The target is a DUF192 domain-containing protein from Variovorax: MTSLRIDALPSVDLDCNGRRLGVALYLAETFGARLRGLLGQPPLPHGVGLGIQPCSSVHGAGMRFALEVWFLDRSGLVLGIRALAPWRVIVHRGARSVIEWAPGEAQRLGVAVGDRLLQLPRRSAA

We start from this 81-residue minibinder: EARLYAAIAVTIFANNEGNTEVLEKTVETLAGLLKGKERERMIRRAYKEGAKVKREYENPDDPDPDDLELDFSKDPDDEDN

The two are predicted to dock like this:
Amino acid sequence: MTSLRIDALPSVDLDCNGRRLGVALYLAETFGARLRGLLGQPPLPHGVGLGIQPCSSVHGAGMRFALEVWFLDRSGLVLGIRALAPWRVIVHRGARSVIEWAPGEAQRLGVAVGDRLLQLPRRSAA
Amino acid sequence: EARLYAAIAVTIFANNEGNTEVLEKTVETLAGLLKGKERERMIRRAYKEGAKVKREYENPDDPDPDDLELDFSKDPDDEDN
Repeated sequence: MTSLRIDALPSVDLDCNGRRLGVALYLAETFGARLRGLLGQPPLPHGVGLGIQPCSSVHGAGMRFALEVWFLDRSGLVLGIRALAPWRVIVHRGARSVIEWAPGEAQRLGVAVGDRLLQLPRRSAA
Repeated sequence: EARLYAAIAVTIFANNEGNTEVLEKTVETLAGLLKGKERERMIRRAYKEGAKVKREYENPDDPDPDDLELDFSKDPDDEDN
């Protein structure tokens, strides 16, 4: 059970304040995704995220790499951007969903607290 | 292991807005997978860290600017007495 196929999940892109980010955001909306997180998974490459909804808290127990976690409200407003180290639990009380990324992804994509994210259909690479 | 299950229990508790009944039921369920001192350590750690989550939800005006972060990287006994 260590090989969750993230790429088999439905995926979307993101708009940030009217700008398409060009990412693959995989959606894990089941209760089990909150229990497992990325346990047993390889590190996420840049441009690939895992969205968890509903969610206001994530853990890194048993993980061997750090993540960056974006906390969002119901409207897609970025409430917080936090590092999640192995064996930590982070909580953002007002959050309704989270996105897990490789460290440094917000800086790479130009996303900051206070930005509003909306889901977009991904463009096919062809 | 005790710290893994404690971290999971507290995360579920936090995802349920600090509902104490959720913490109690989750701890009972996960502790049932452990025995002896591991079970005792898990239970103690979950309630110790869970109290921090409970205070967060009981004090919405708490001036913590970075929200709550809990550290399960240490052996549970490192903070004992």

The site has two neighbouring parts. The target's strand from Arg88 to His92 offers a backbone edge, and the binder lays its own strand alongside, with Leu68, Leu70 and Phe72 hydrogen-bonding to the target's Val91, Val89 and Trp87. Next to this, the binder's first helix covers the target's Ser56 to His59, Ala61 and Leu35. The target's Arg82, Arg88 and Arg93 add positive charge.

All structures and binding effects here are model predictions, and experiments might show something different. Each round mutates the best design so far, which we call the template.

## Round 1: positions 56 and 67

We begin with Glu56Leu and Asp67Tyr. The binder's Glu56 only grazes the target's Arg93, while Asp67 hydrogen-bonds to the target's His92. The pair is predicted to bind more tightly, and both mutations enter the template.

Leu56 now rests against the target's Val91 and Arg93, and Tyr67 against its Phe71, Arg82 and Ile90. The binder's Asp66 also gains a backbone bond to Arg93. Covering nonpolar surface plausibly outweighs a lost salt bridge from the binder's Glu69 to Arg82, though we cannot divide the credit.

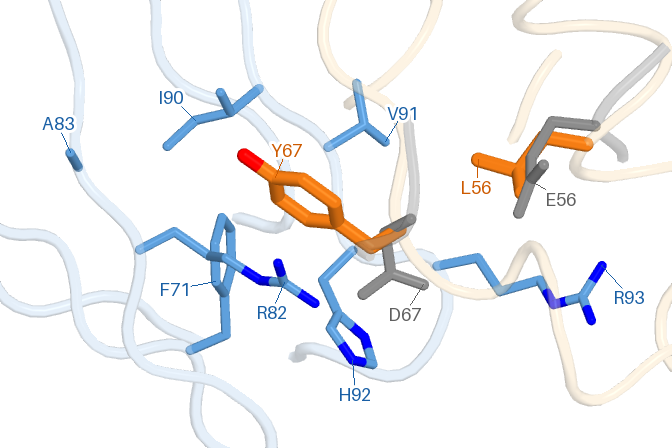
Asp67Tyr and Glu56Leu, old side chains gray and new ones orange, with the target's Phe71, Arg82, Ile90, Val91 and Arg93 in blue. Each close-up shows one of several predicted models, with close polar atoms joined by dashes; the discussion ignores those that don't recur across predictions.

## Round 2: positions 3 and 11

Next come Arg3Ile and Thr11Pro, in the first helix. Arg3 leans on the target's Trp87, and Thr11 on its Ser57, Val58 and His59. The calculation strongly disfavors this design.

Ile3 still reaches Trp87, and Pro11 trades Val58 for Val89. Proline lacks the amide hydrogen a helix needs, making it the likelier culprit.

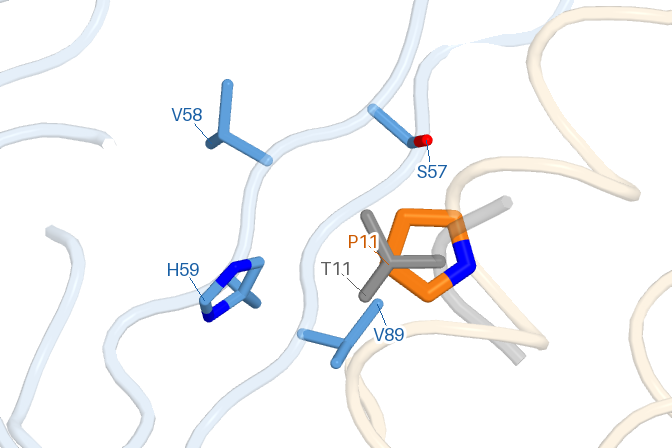
Thr11Pro beside the target's Ser57, Val58, His59 and Val89.

## Round 3: positions 59 and 70

Now take Asn59Tyr and Leu70Tyr. The binder's Asn59 makes a backbone hydrogen bond to the target's Arg93, and Leu70 pairs with and sits against its Val89. The result ranks far worse.

Tyr70 keeps those contacts, but Tyr59 has no stable partner, and the binder's Leu56 leaves Val91. The larger rings may disturb the neighbouring fit.

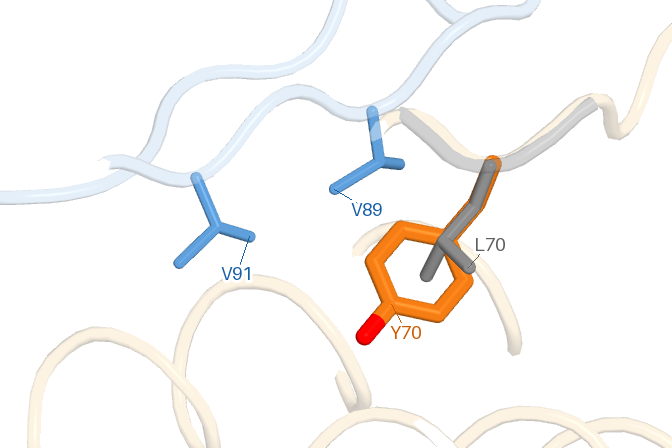
Leu70Tyr near the target's Val89 and Val91.

## Round 4: positions 60 and 70

Pro60Glu changes a loop residue that just brushes the target's Arg93, and Leu70Trp replaces the leucine on its Val89. We get what is expected to be a weaker binder.

Glu60 still hardly meets Arg93. Trp70 extends to Val91, but the binder's Tyr57 loses its hydrogen bond to the target's Ser56. Perhaps the ring crowds this junction.

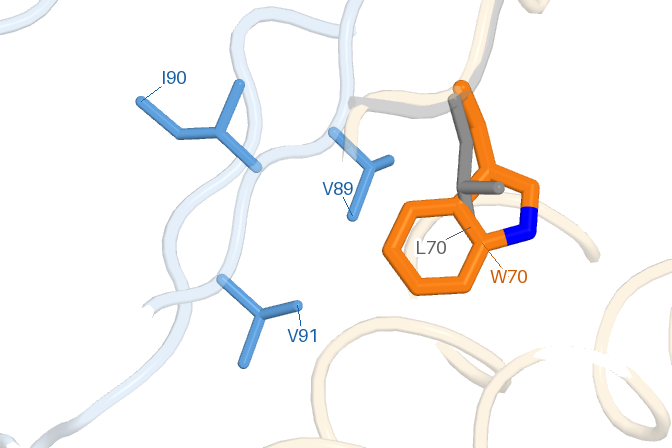
Leu70Trp with the target's Val89, Ile90 and Val91.

## Round 5: positions 7 and 70

Ala7Tyr enlarges a residue in faint contact with the target's Ala61 and Val89, while Leu70Ser shrinks another neighbour of Val89. The design ranks much worse.

No reliable bound arrangement emerges, so we cannot read new contacts. Crowding at 7 or lost hydrophobic cover at 70 could be responsible.

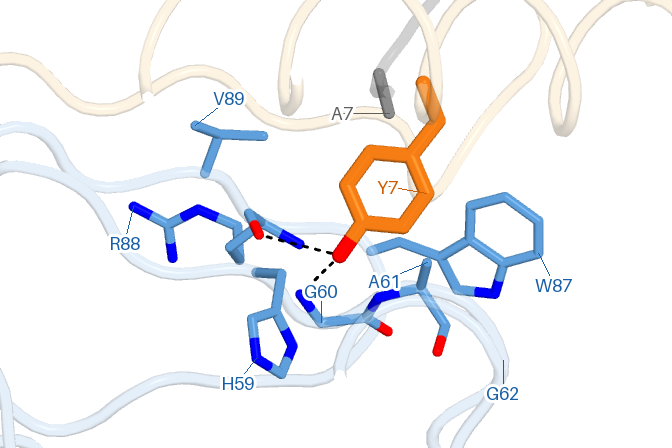
Ala7Tyr near the target's His59, Ala61, Trp87 and Val89.

## Round 6: positions 17 and 67

Here we have Glu17Gly and Tyr67Ile. Glu17 skims the target's Arg96, and Tyr67 spans its Phe71, Arg82 and Ile90. This variant is predicted to bind more weakly.

Gly17 makes no lasting contact. Ile67 touches Arg82 and His92 but misses Phe71 and Ile90, suggesting that the ring's reach matters.

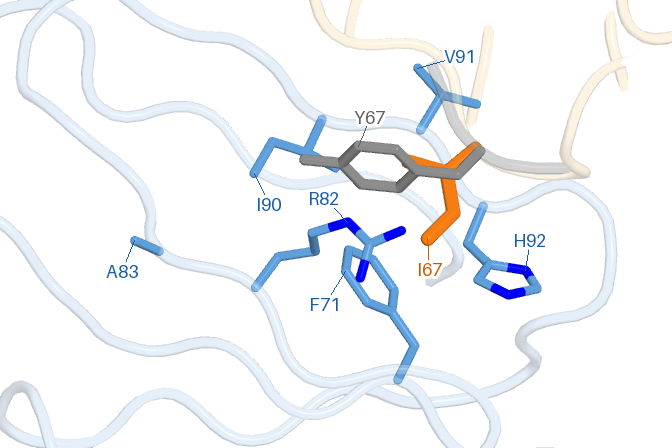
Tyr67Ile among the target's Phe71, Arg82, Ile90 and His92.

## Round 7: positions 7 and 59

Consider Ala7Ile and Asn59Gln. Ala7 lies at the fringe of the target's Ala61 and Val89, and the binder's Asn59 bonds through its backbone to Arg93. The ranking is about the same, so the template stays.

Gln59 keeps that bond. Ile7 nestles among the target's His59, Ala61, Trp87 and Val89, while the binder's Leu4 loses Ala61. Gains and losses may cancel.

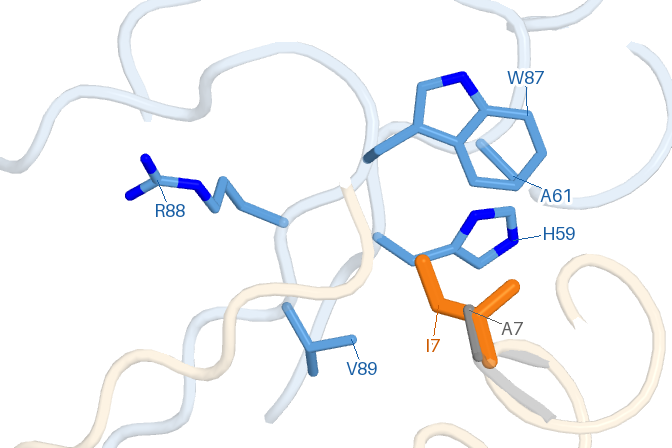
Ala7Ile with the target's His59, Ala61, Trp87 and Val89.

## Round 8: positions 3 and 14

Arg3Val alters a contact with the target's Trp87. Ala14His replaces a small residue that touches its Val91 and makes a backbone bond to its Ser56. The prediction is for much weaker binding.

Val3 retains Trp87, and His14 adds packing against the target's Ser56 and Ser57. However, the binder's Asn15 stops packing on Ser57 and Phe72 slips off Trp87, so histidine may be too bulky here.

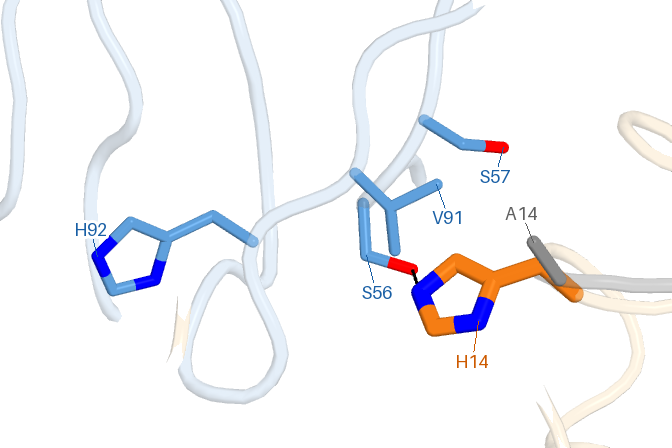
Ala14His beside the target's Ser56, Ser57 and Val91.

## Round 9: positions 56 and 72

We turn to Leu56Pro and Phe72Tyr. The binder's Leu56 covers the target's Val91 and Arg93, and Phe72 lies against its Trp87 and Val89. This pair is heavily disfavored by the calculation.

The complex cannot be placed with confidence. Proline could disrupt the binder's third helix, though the tyrosine may contribute too.

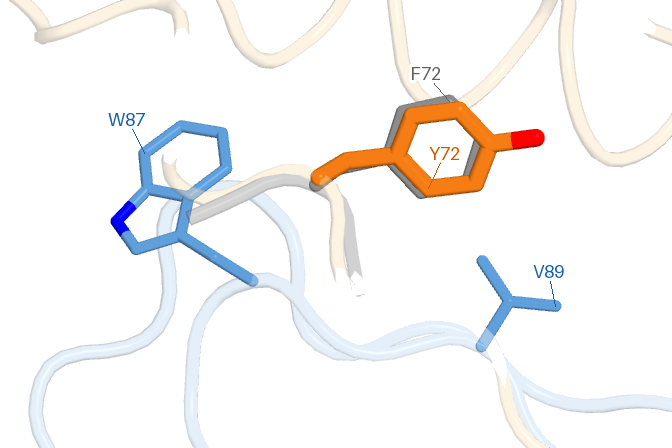
Phe72Tyr near the target's Trp87 and Val89.

## Round 10: positions 14 and 59

The mutations are Ala14Ile and Asn59Ile. Ala14 meets the target's Ser56 and Val91, and the binder's Asn59 bonds to Arg93. A far weaker binder is expected.

Ile14 contacts the target's Ser57 and Val91, but both old hydrogen bonds disappear, as does the one from the binder's Tyr57 to the target's Ser56. Again, position 14 may have little spare room.

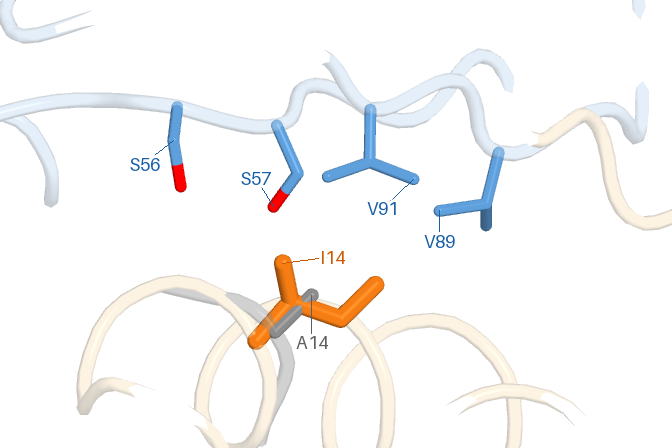
Ala14Ile with the target's Ser56, Ser57 and Val91.

## Round 11: positions 66 and 72

Asp66Glu lengthens a residue that touches the target's His92 and holds its Arg93 through backbone bonding and a salt bridge. Phe72Tyr adds a hydroxyl beside its Trp87 and Val89. Together they rank far worse.

Glu66 keeps Arg93 and exchanges His92 for Gly94, Tyr72 keeps its partners, and the binder's Glu69 loses its salt bridge to Arg88. These modest shifts don't readily explain so large a drop.

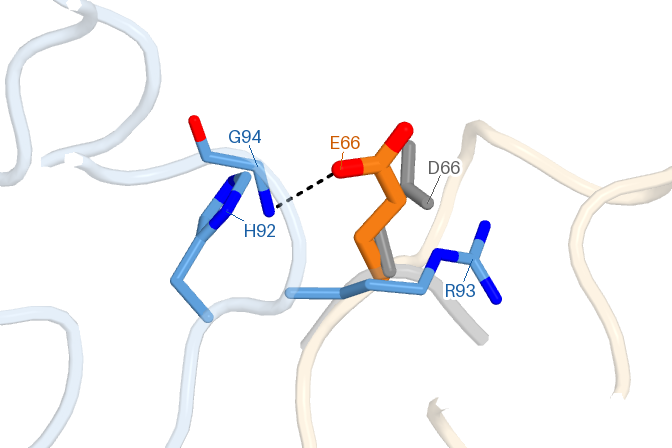
Asp66Glu beside the target's His92, Arg93 and Gly94.

## Round 12: positions 7 and 61

Now we try Ala7Lys and Asp61Tyr. Ala7 lightly touches the target's Ala61 and Val89, and the binder's Asp61 has no regular partner. Binding is predicted to be much weaker.

Tyr61 stays uninvolved. Lys7 hydrogen-bonds to the target's His59 and fills the same spot as isoleucine did, while the binder's Thr11 loses the target's Ser57 and Val58. Putting a charge in this largely nonpolar pocket is probably costly.

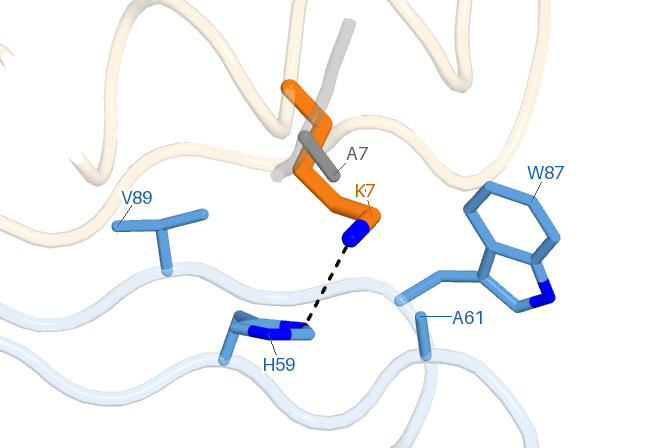
Ala7Lys among the target's His59, Ala61, Trp87 and Val89.

## Round 13: positions 3 and 67

Arg3Tyr changes the residue on the target's Trp87, and Tyr67Ala removes the ring from its Phe71, Arg82 and Ile90. The calculation disfavors the combination.

Tyr3 scarcely reaches Trp87, and Ala67 touches only His92. Lost packing at either position could account for this.

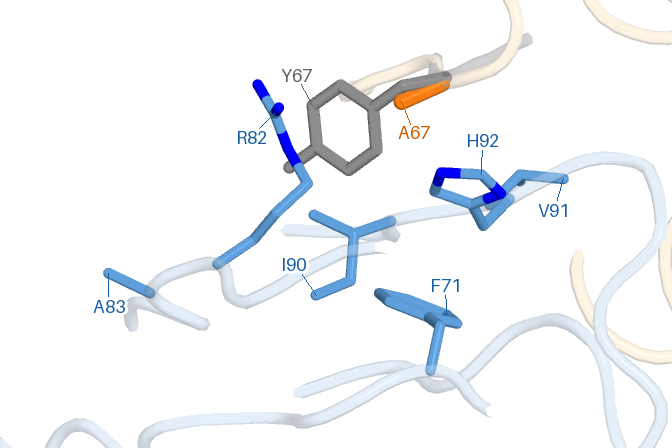
Tyr67Ala near the target's Phe71, Arg82, Ile90 and His92.

## Round 14: positions 1 and 17

Next are Glu1Ser and Glu17Gly. Glu1 has no consistent target contact, and Glu17 only skims the target's Arg96. This design is expected to be a stronger binder, and it becomes the template with both mutations.

Neither new residue engages the target, so contacts don't explain the gain. Glycine might suit the loop after the first helix. Its presence here also points to Tyr67Ile as the likelier problem in round 6.

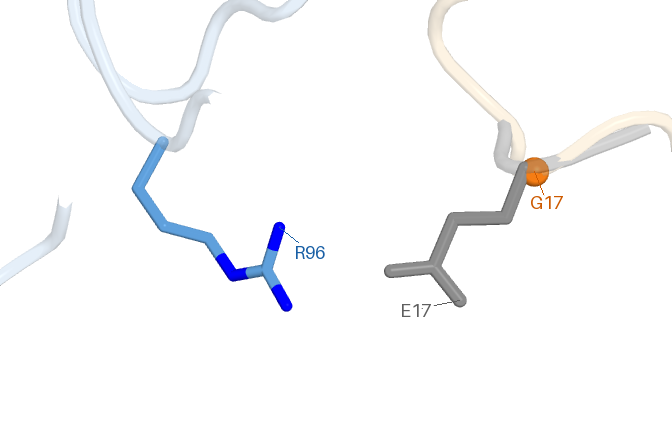
Glu17Gly and the target's Arg96.

## Round 15: positions 71 and 72

Take Asp71Tyr with Phe72Tyr. The binder's Asp71 forms a salt bridge with the target's Arg88, and Phe72 sits against its Trp87 and Val89. The pair ranks much worse.

Tyr71 touches Arg88 but cannot pair with its charge. Tyr72 keeps the old contacts, yet every design carrying it has fallen sharply. Its hydroxyl may be unwelcome, although it never appears alone.

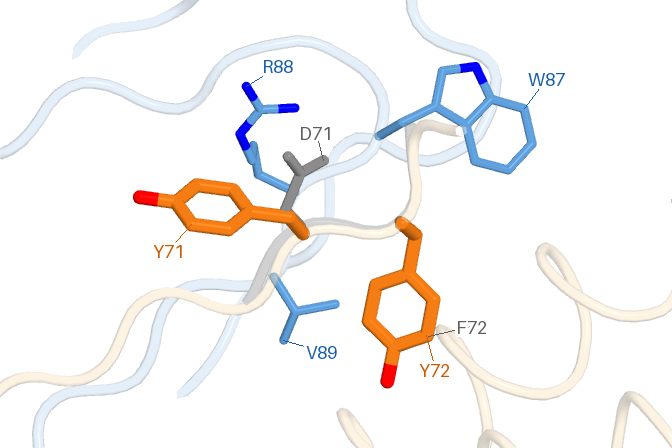
Asp71Tyr and Phe72Tyr with the target's Trp87, Arg88 and Val89.

## Round 16: positions 11 and 67

Here are Thr11Tyr and Tyr67Val. Thr11 rests on the target's Ser57 to His59, and Tyr67 on its Phe71, Arg82 and Ile90. The variant is predicted to bind more weakly.

Tyr11 additionally reaches the target's Leu35 and hydrogen-bonds to the backbone of its Arg34. Val67 meets only His92, a loss that may outweigh any benefit at 11.

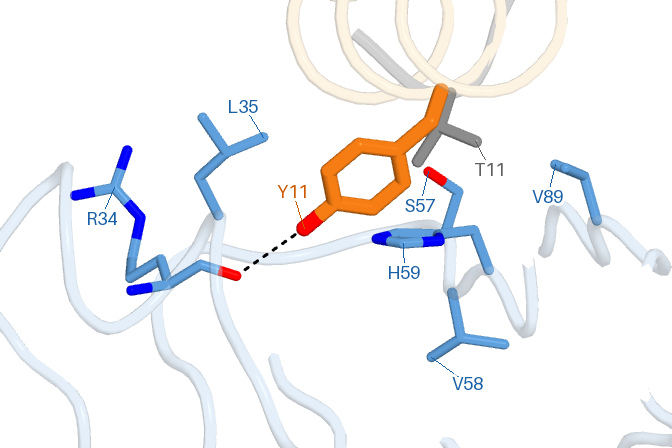
Thr11Tyr with the target's Arg34, Leu35 and Ser57 to His59.

## Round 17: positions 11 and 67

The same two residues, with the same starting contacts, now undergo Thr11Tyr and Tyr67Glu. This version ranks worse than the template.

Tyr11 sits as before, though the binder's Ile12 loses the target's Leu35. Glu67 forms a salt bridge with Arg82 and touches Ile90 and His92, but misses the target's Phe71. Charge pairing may not replace the ring, or Tyr11 may itself carry a cost.

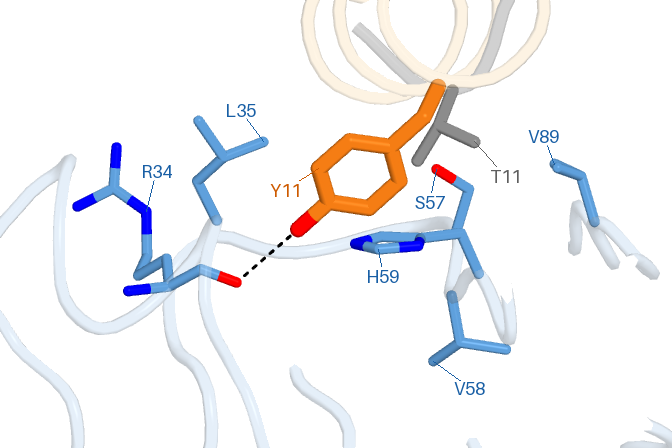
Thr11Tyr beside the target's Arg34, Leu35 and Ser57 to His59.

## Round 18: positions 15 and 69

Asn15Leu replaces an amide that hydrogen-bonds to the target's Ser56 and Ser57. Glu69Lys reverses a charge paired with its Arg88, beside Ile90. The calculation strongly disfavors the result.

Leu15 touches only the target's Cys55, and Lys69 keeps only Ile90. Both polar anchors are gone, and Arg88 probably repels the lysine.

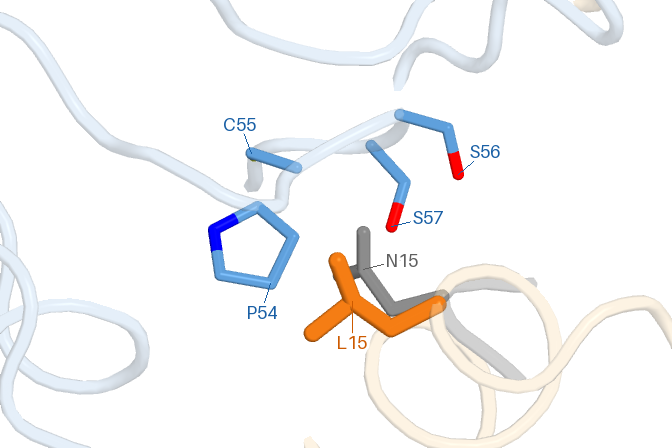
Asn15Leu near the target's Cys55, Ser56 and Ser57.

## What the target wants

The best design comes from round 14 and carries Glu1Ser, Glu17Gly, Glu56Leu and Asp67Tyr: SARLYAAIAVTIFANNGGNTEVLEKTVETLAGLLKGKERERMIRRAYKEGAKVKRLYENPDDPDPDYLELDFSKDPDDEDN

It is predicted to bind far more tightly than the start, with a confidently modelled interface.

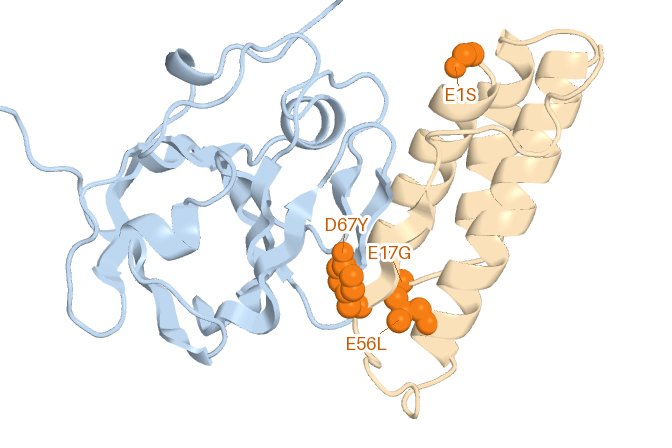
The final complex, target pale blue and binder pale orange, with side chains changed from the start as orange spheres.

Because mutations came in pairs, individual preferences remain inferences. The predictions favor backbone pairing through binder positions 68, 70 and 72, with leucine at 70 and phenylalanine at 72 over the target's Val89 and Trp87. They favor tyrosine at 67, reaching the target's Phe71 and Ile90, and leucine at 56, covering its Val91. Acidic residues at binder positions 64, 66, 69 and 71 complement the target's arginines.

On the first helix, they favor Arg3 and Leu4 against the target's Trp87, a small or aliphatic residue at 7, threonine at 11, alanine at 14, and Asn15 bonding to the target's serines. They argue against prolines within helices, bulk at 14, larger rings at 70, tyrosine at 72, and lysine at 7 or 69. Extra contacts alone are not enough: the favored designs cover nonpolar patches while preserving the strand pairing and the polar anchors at 15, 69 and 71.